A leucine set between alanines on a helix, close to a group of lysines and glutamates, marked the site examined here on UDP-glucose 6-dehydrogenase from Bacteroidota. The binder was a 122-residue nanobody. Nothing was measured experimentally; all structures and binding effects were computational predictions.

Target sequence, possibly one domain of the enzyme: MKITIIGTGYVGLVSGTCFAEVGNAVTCVDVNAEKIEKLKKGIIPIYEPGLEAIFLSNVANKNLNFTTELLESVAWR

Starting nanobody: QVQLQESGGGLVQAGGSLRLSCAASGTTGIIVEMGWYRQAPGKERELVASIYISDDTDYADSVKGRFTISRDNAKNTVYLQMNSLKPEDTAVYYCAVLIYRPNSPEPYQRYWGQGTQVTVSS

A model of the two together, with the target as the first chain:
Amino acid sequence: MKITIIGTGYVGLVSGTCFAEVGNAVTCVDVNAEKIEKLKKGIIPIYEPGLEAIFLSNVANKNLNFTTELLESVAWR
Amino acid sequence: QVQLQESGGGLVQAGGSLRLSCAASGTTGIIVEMGWYRQAPGKERELVASIYISDDTDYADSVKGRFTISRDNAKNTVYLQMNSLKPEDTAVYYCAVLIYRPNSPEPYQRYWGQGTQVTVSS
């Protein structure tokens, strides 16, 4: 399933990571380009024990993605 | 523990090409970044190119359009294709990897290779 999450705050990142871990294709959207760039580089801006390894694994396998573009995230299939 | 083996350096004429390789072994965590830095005599070590776990890349302005970073995840190997080489590219090139380990007091640690000399003659 493809899921778009609006925002990369605590709730958005935890939910997005968990949805990706259970097998969804997740795209997290945020207007903050600097934050999106850090997330693409594997830098998660919240402290949640155990989350970072799951986050990194799902970024590596392309199940968890980040963009500033809402239309791109729900894109043209 | 973590071992980085660079290869592909050498002497080349200006305008020529070289391809650097760096194989990482002994890795016990998640590689989040692989990259190349260089240091010329009397200068500080500078970033040349990085490739991240997302396959996003960064390049120094001085090498954009001439150098291409890539990786082979099955081999834990990063490559730097260097085209249109200039004498100003002469330096020792260092492979670097950034590794995440969840049960470490410093969970992000960077490791460096020994370096490989690249010399570009006029």
């Amino acid at each position: 399933m493809k899921i778009t999450i609006i925002g990369t705050g605590y709730v958005g990142l935890v939910s997005g990571t968990c949805f990706a871990e259970v097998g969804n294709a997740v795209t997290c959207v945020d207007v903050n380009a600097e934050k999106i760039e850090k997330l693409k580089k594997g830098i998660i801006p919240i402290y949640e024990p155990g989350l970072e390894a799951i986050f990194l694994s799902n970024v590596a396998n392309k199940n968890l993605n980040f963009t500033t573009e809402l239309l791109e995230s729900v894109a043209w299939r | 523990q973590v071992q980085l083996q660079e290869s592909g350096g050498g002497l080349v004429q200006a305008g020529g090409s070289l391809r650097l390789s760096c194989a990482a072994s002994g890795t016990t965590g998640i590689i989040v970044e692989m990259g190349w830095y260089r240091q010329a005599p009397g200068k500080e070590r500078e970033l040349v190119a990085s490739i991240y776990i997302s396959d996003d890349t960064d390049y120094a302005d001085s090498v954009k359009g001439r150098f291409t970073i890539s990786r082979d995840n099955a081999k834990n190997t990063v490559y730097l294709q260097m085209n249109s080489l200039k004498p100003e590219d002469t330096a020792v090139y260092y492979c670097a990897v950034l590794i995440y380990r969840p049960n470490s007091p410093e969970p992000y640690q960077r490791y460096w290779g020994q370096g490989t000399q690249v010399t570009v003659s006029s």

Residues were numbered sequentially along each chain, not by an antibody scheme. Each round made one substitution in the working design, the best nanobody up to that point, and was judged against it.

Round 1 introduced I30L in CDR1. The starting complex could not be modelled with confidence, so no contacts could be assigned to the isoleucine. For I30L, predicted binding to the target was higher, and the substitution was carried forward. The leucine lay against target L56. Such a pairing can shield two nonpolar side chains from water, although it did not explain why leucine should outperform its isomer.

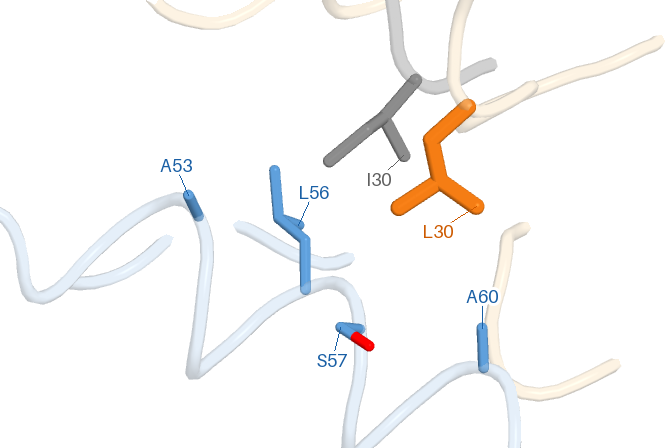
I30L beside target A53, L56, S57 and A60, with the old side chain gray, the new one orange and target residues blue. Here and below, any dashes link polar atoms that lie close in one sampled model; the discussion ignores those that don't recur across predictions.

Round 2 made D56S in CDR2, where the aspartate rested against target K40. The calculations indicated that binding would probably be improved, and D56S entered the working design. Serine kept the same contact. The aspartate had formed no salt bridge with the lysine, so removing its charge may have lowered the cost of shedding water at the interface.

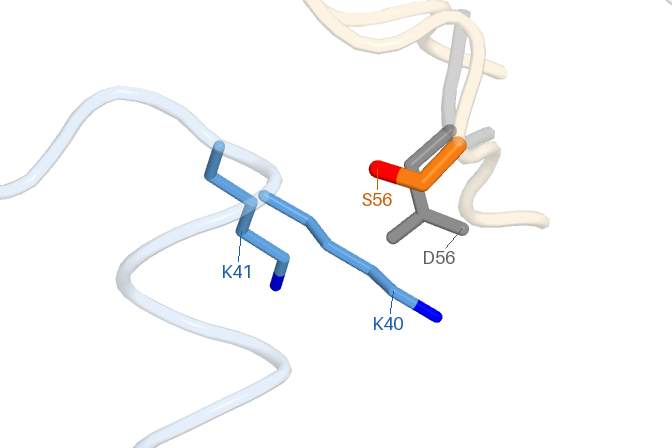
D56S with target K40 and K41.

Round 3 tested S54E in CDR2. The serine lay against target K40 and was hydrogen-bonded to its backbone through both side chain and main chain, while its own backbone also bonded to target K62. The model suggested that S54E left affinity far lower than before, and it was discarded. No reliable pose remained. Despite the nearby lysines, a long, charged side chain probably could not replace a hydroxyl held so close to the target backbone.

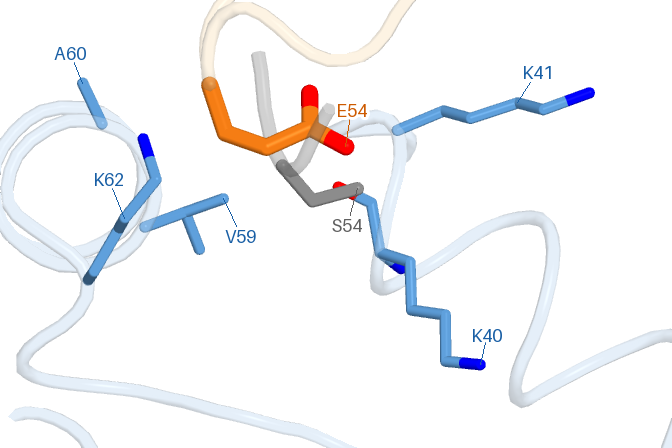
S54E with target K40, K41, V59, A60 and K62.

Round 4 placed threonine at the same position (S54T), replacing the serine that bridged target K40 and K62. Relative to the working design, predicted binding deteriorated sharply, and serine was retained. Threonine kept two hydrogen bonds and reached target V59, but the backbone-to-backbone bond with K40 disappeared. Binder I53 also lost V59, while binder V32 gained target L56. The added methyl group may have displaced the loop.

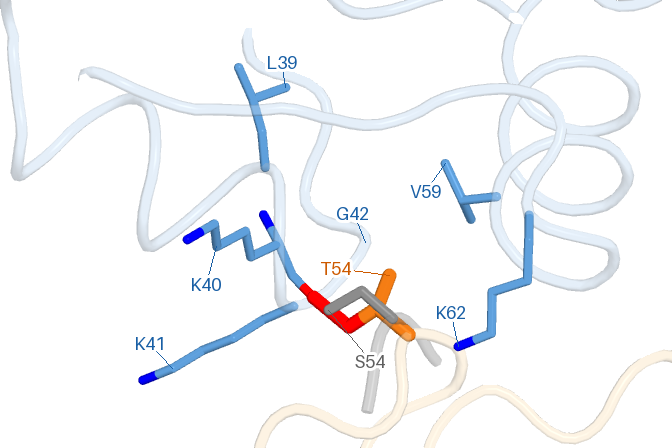
S54T with target L39, K40, K41, G42, V59 and K62.

Round 5 examined S54M, again at the serine bonded to target K40 and K62. The computed change in binding was a decrease, and the variant was set aside. Methionine touched target K40, V59, N65 and F66 but made none of the hydrogen bonds. Binder S56 lost K40, and binder V32 gained target L56. Broader packing apparently could not replace the fit of serine, although flexibility may have let methionine fare less poorly than branched threonine or charged glutamate.

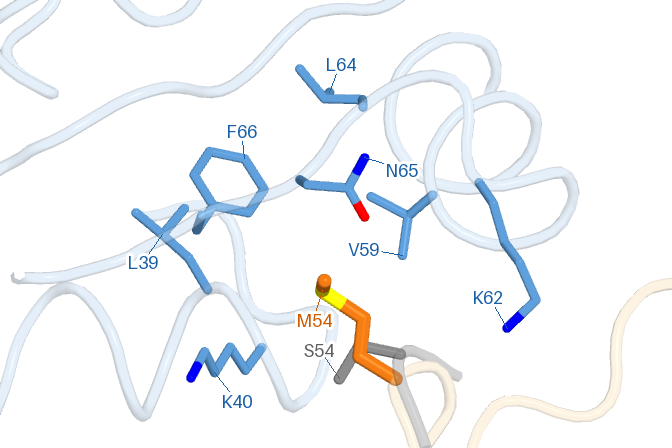
S54M with target L39, K40, V59, K62, L64, N65 and F66.

Round 6 made D55N in CDR2, at an aspartate that formed a salt bridge with target K62. The D55N variant was predicted to engage the target less strongly than the working design and was not kept. Asparagine only grazed K62, and binder S54 lost its backbone hydrogen bond to that lysine. Because the two side chains are similar in size, the result pointed to the charge, which probably also held K62 in place for the neighbouring serine.

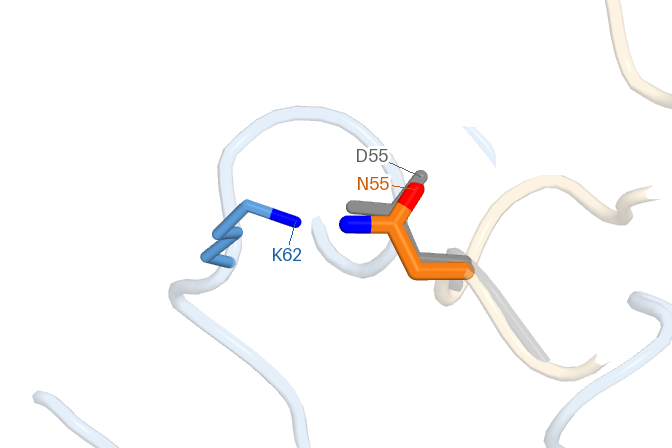
D55N with target K62.

Round 7 moved to CDR3 with Y108W. The tyrosine lay against target E52 and was hydrogen-bonded to it. For Y108W, computed binding was lower, so the working design was unchanged. Tryptophan contacted target E52 and L56, and binder V32 also reached L56, but the hydrogen bond was gone. Extra nonpolar surface seemed a poor exchange for a polar partner to the glutamate.

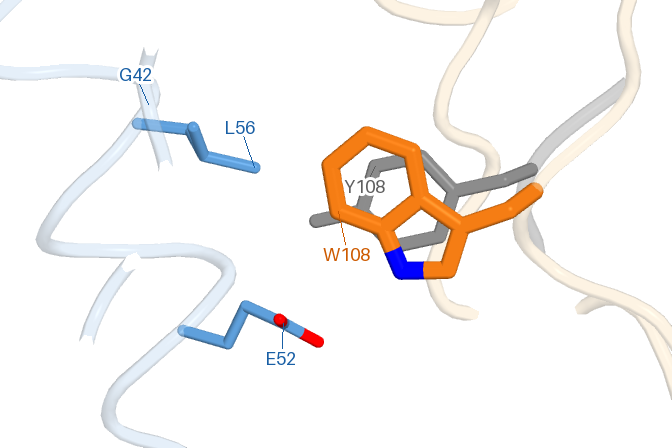
Y108W with target G42, E52 and L56.

Round 8 replaced the same tyrosine, the hydrogen-bond partner of target E52, with arginine (Y108R). Binding was expected to improve, and the substitution was adopted. Arginine formed a salt bridge with E52 and a hydrogen bond to the backbone of target G42. Its long, positively charged side chain could serve both acceptors, which probably accounted for the gain. Elsewhere, binder V32 met target L56, and binder D58 came near the like charge of target E37.

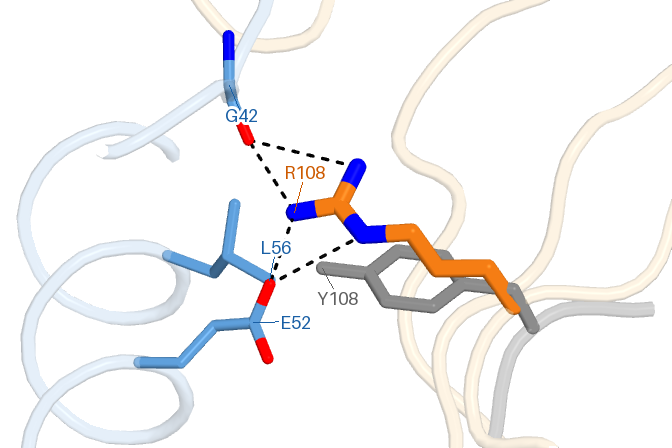
Y108R with target G42, E52 and L56.

Round 9 tested L30S, at the CDR1 leucine lying against target L56. The model suggested that L30S left affinity lower than before, and leucine stayed. Serine made no lasting contact with the target, presumably being too short and polar to cover L56. Binder Y100 also lost its hydrogen bond to the backbone of target A53, and binder D58 no longer sat near target E37.

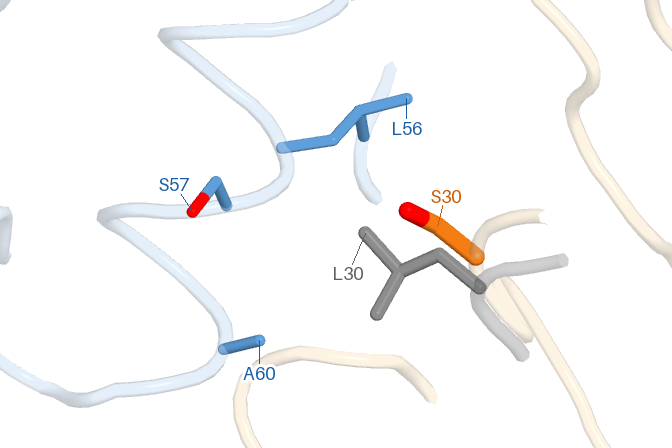
L30S with target L56, S57 and A60.

Round 10 introduced I53R in CDR2, where the isoleucine sat on a nonpolar patch formed by target L56, V59 and A60. Predicted binding fell far below that of the working design, and the variant was dropped. The complex could no longer be placed with confidence. Arginine would probably have brought both excess length and an unpaired charge onto this surface.

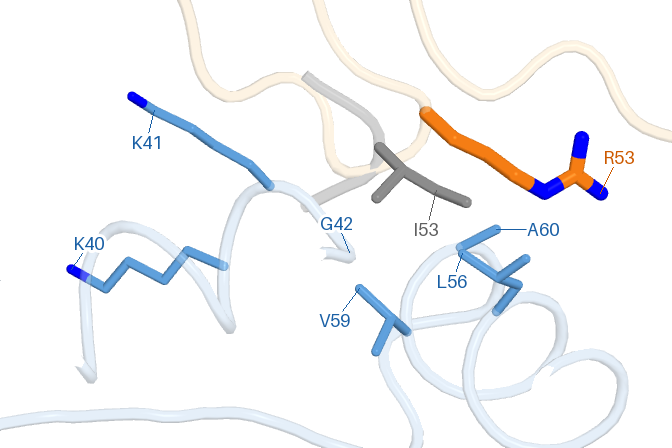
I53R with target K40, K41, G42, L56, V59 and A60.

Round 11 tried I53W, exchanging the isoleucine on target L56, V59 and A60 for an aromatic residue. The computed change in binding was a large decrease, and isoleucine was kept. Again, no dependable pose emerged. Hydrophobicity alone appeared insufficient, and the rigid indole was probably too bulky for the space.

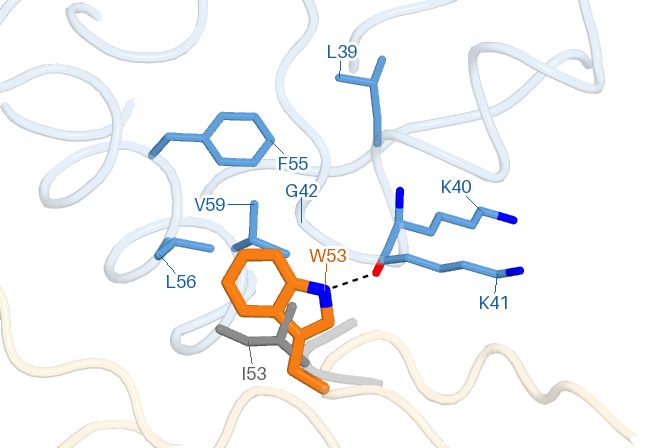
I53W with target L39, K40, K41, G42, F55, L56 and V59.

Round 12 made P102E in CDR3, at a proline that only brushed target A53. The variant was predicted to engage the target about as strongly as the working design and was not taken forward. Glutamate rested against A53 without finding a charged partner, consistent with a tolerant position at the rim. Binder Y100 lost its hydrogen bond to A53, and binder D58 moved away from target E37, with no evident net effect.

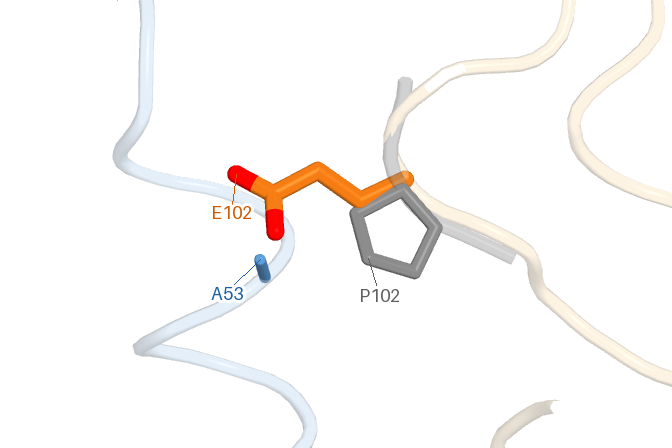
P102E with target A53.

Round 13 examined L30I, returning the leucine that touched target L56 to its original identity. For L30I, predicted binding was essentially steady, and leucine remained in the working design. Isoleucine contacted target L56 and S57, while binder Y100 lost its hydrogen bond to target A53. Either aliphatic residue therefore seemed adequate by this stage. The advantage of leucine in round 1 may have depended on the starting background, but the contacts did not show how.

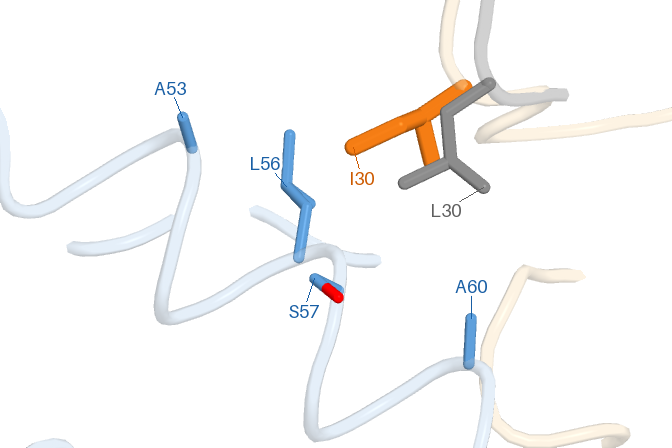
L30I with target A53, L56, S57 and A60.

Round 14 tested Y52E in CDR2, where the tyrosine lay against target K41. The calculations indicated that binding would probably be severely compromised, and the substitution was rejected. The glutamate still touched K41 but formed no salt bridge, and binder Y100 lost its hydrogen bond to target A53. The ring may have offered the lysine a broad surface that a carboxylate could not, although the contacts alone did not account for so large a loss.

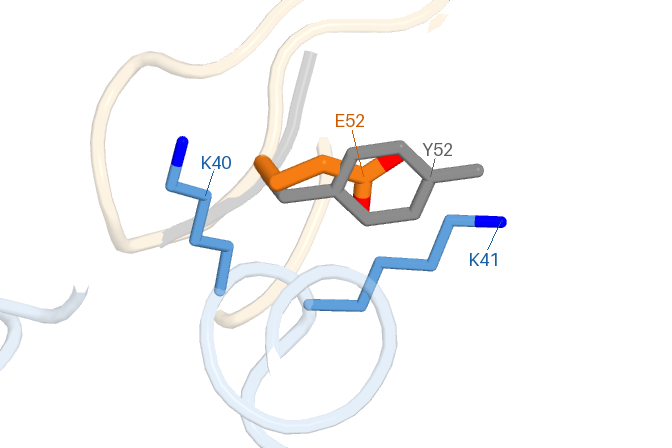
Y52E with target K40 and K41.

Round 15 introduced L30H, at the leucine adjoining target L56. The model suggested that affinity was lower than before, and histidine was not adopted. It touched target L56 and S57, as isoleucine had, while binder Y100 lost its bond to target A53 and binder D58 left target E37. Because those two shifts also accompanied the neutral P102E, the polarity or flat shape of the imidazole was the likelier cause.

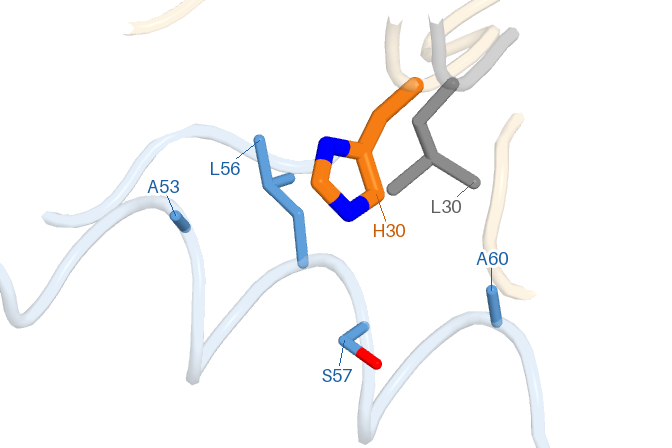
L30H with target A53, L56, S57 and A60.

Round 16 made I53V, shortening the side chain that covered target L56, V59 and A60. Relative to the working design, predicted binding was about the same, and isoleucine was retained. Valine kept V59 and A60 but no longer reached L56, and binder D58 drew away from target E37. A compact aliphatic residue seemed sufficient, perhaps because other binder residues still covered L56.

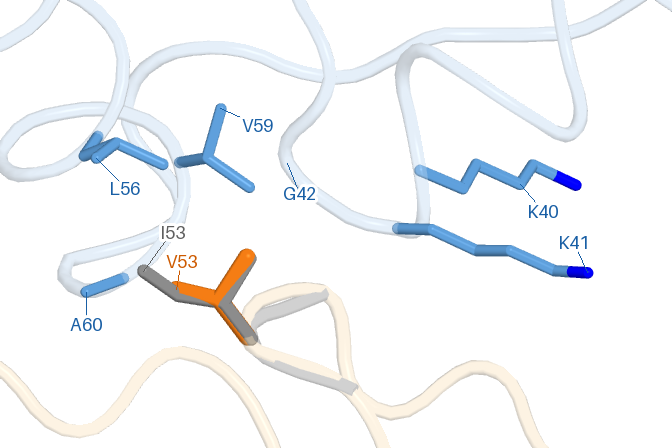
I53V with target K40, K41, G42, L56, V59 and A60.

The best design overall carried I30L/D56S/Y108R. It had a confidently modelled interface and was predicted to bind far better than the starting nanobody.

Final nanobody: QVQLQESGGGLVQAGGSLRLSCAASGTTGLIVEMGWYRQAPGKERELVASIYISDSTDYADSVKGRFTISRDNAKNTVYLQMNSLKPEDTAVYYCAVLIYRPNSPEPRQRYWGQGTQVTVSS

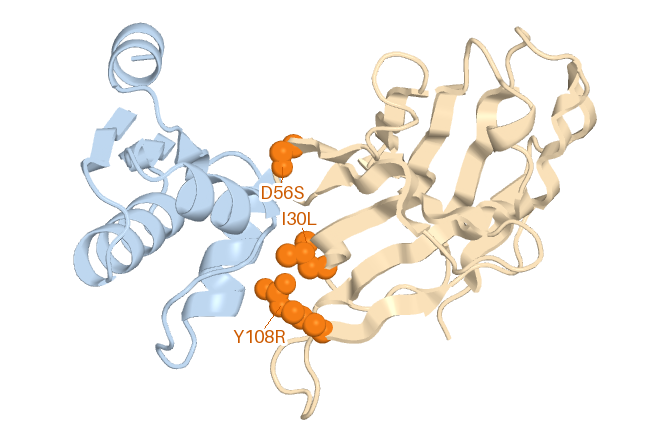
The whole final complex, with the target pale blue, the binder pale orange and side chains differing from the start as orange spheres.

Taken together, the predictions favored compact aliphatic residues over the nonpolar patch of target L56, V59 and A60: leucine or isoleucine at binder position 30, and isoleucine or valine at 53. Binder V32 and Y100 also covered L56, but were not varied. Around the target lysines, the models preferred tyrosine at binder 52 against K41, serine at 54 against the backbone of K40, aspartate at 55 paired with K62, and serine over aspartate at 56. Arginine at binder 108 best matched target E52 and the backbone of G42, whereas position 102 tolerated glutamate. Binder D58 formed a salt bridge with target K41 but lay near the like charge of E37, and framework R71 similarly lay near target K62; neither position was tested.

The predictions argued against serine or histidine at binder 30, bulk or positive charge at 53, larger residues at 54, loss of charge at 55 and tryptophan at 108. They also disfavored adding acids merely because lysines were close, as at binder 52 and 54. Charge was favored where it formed a salt bridge, and added packing did not make up for lost hydrogen bonds.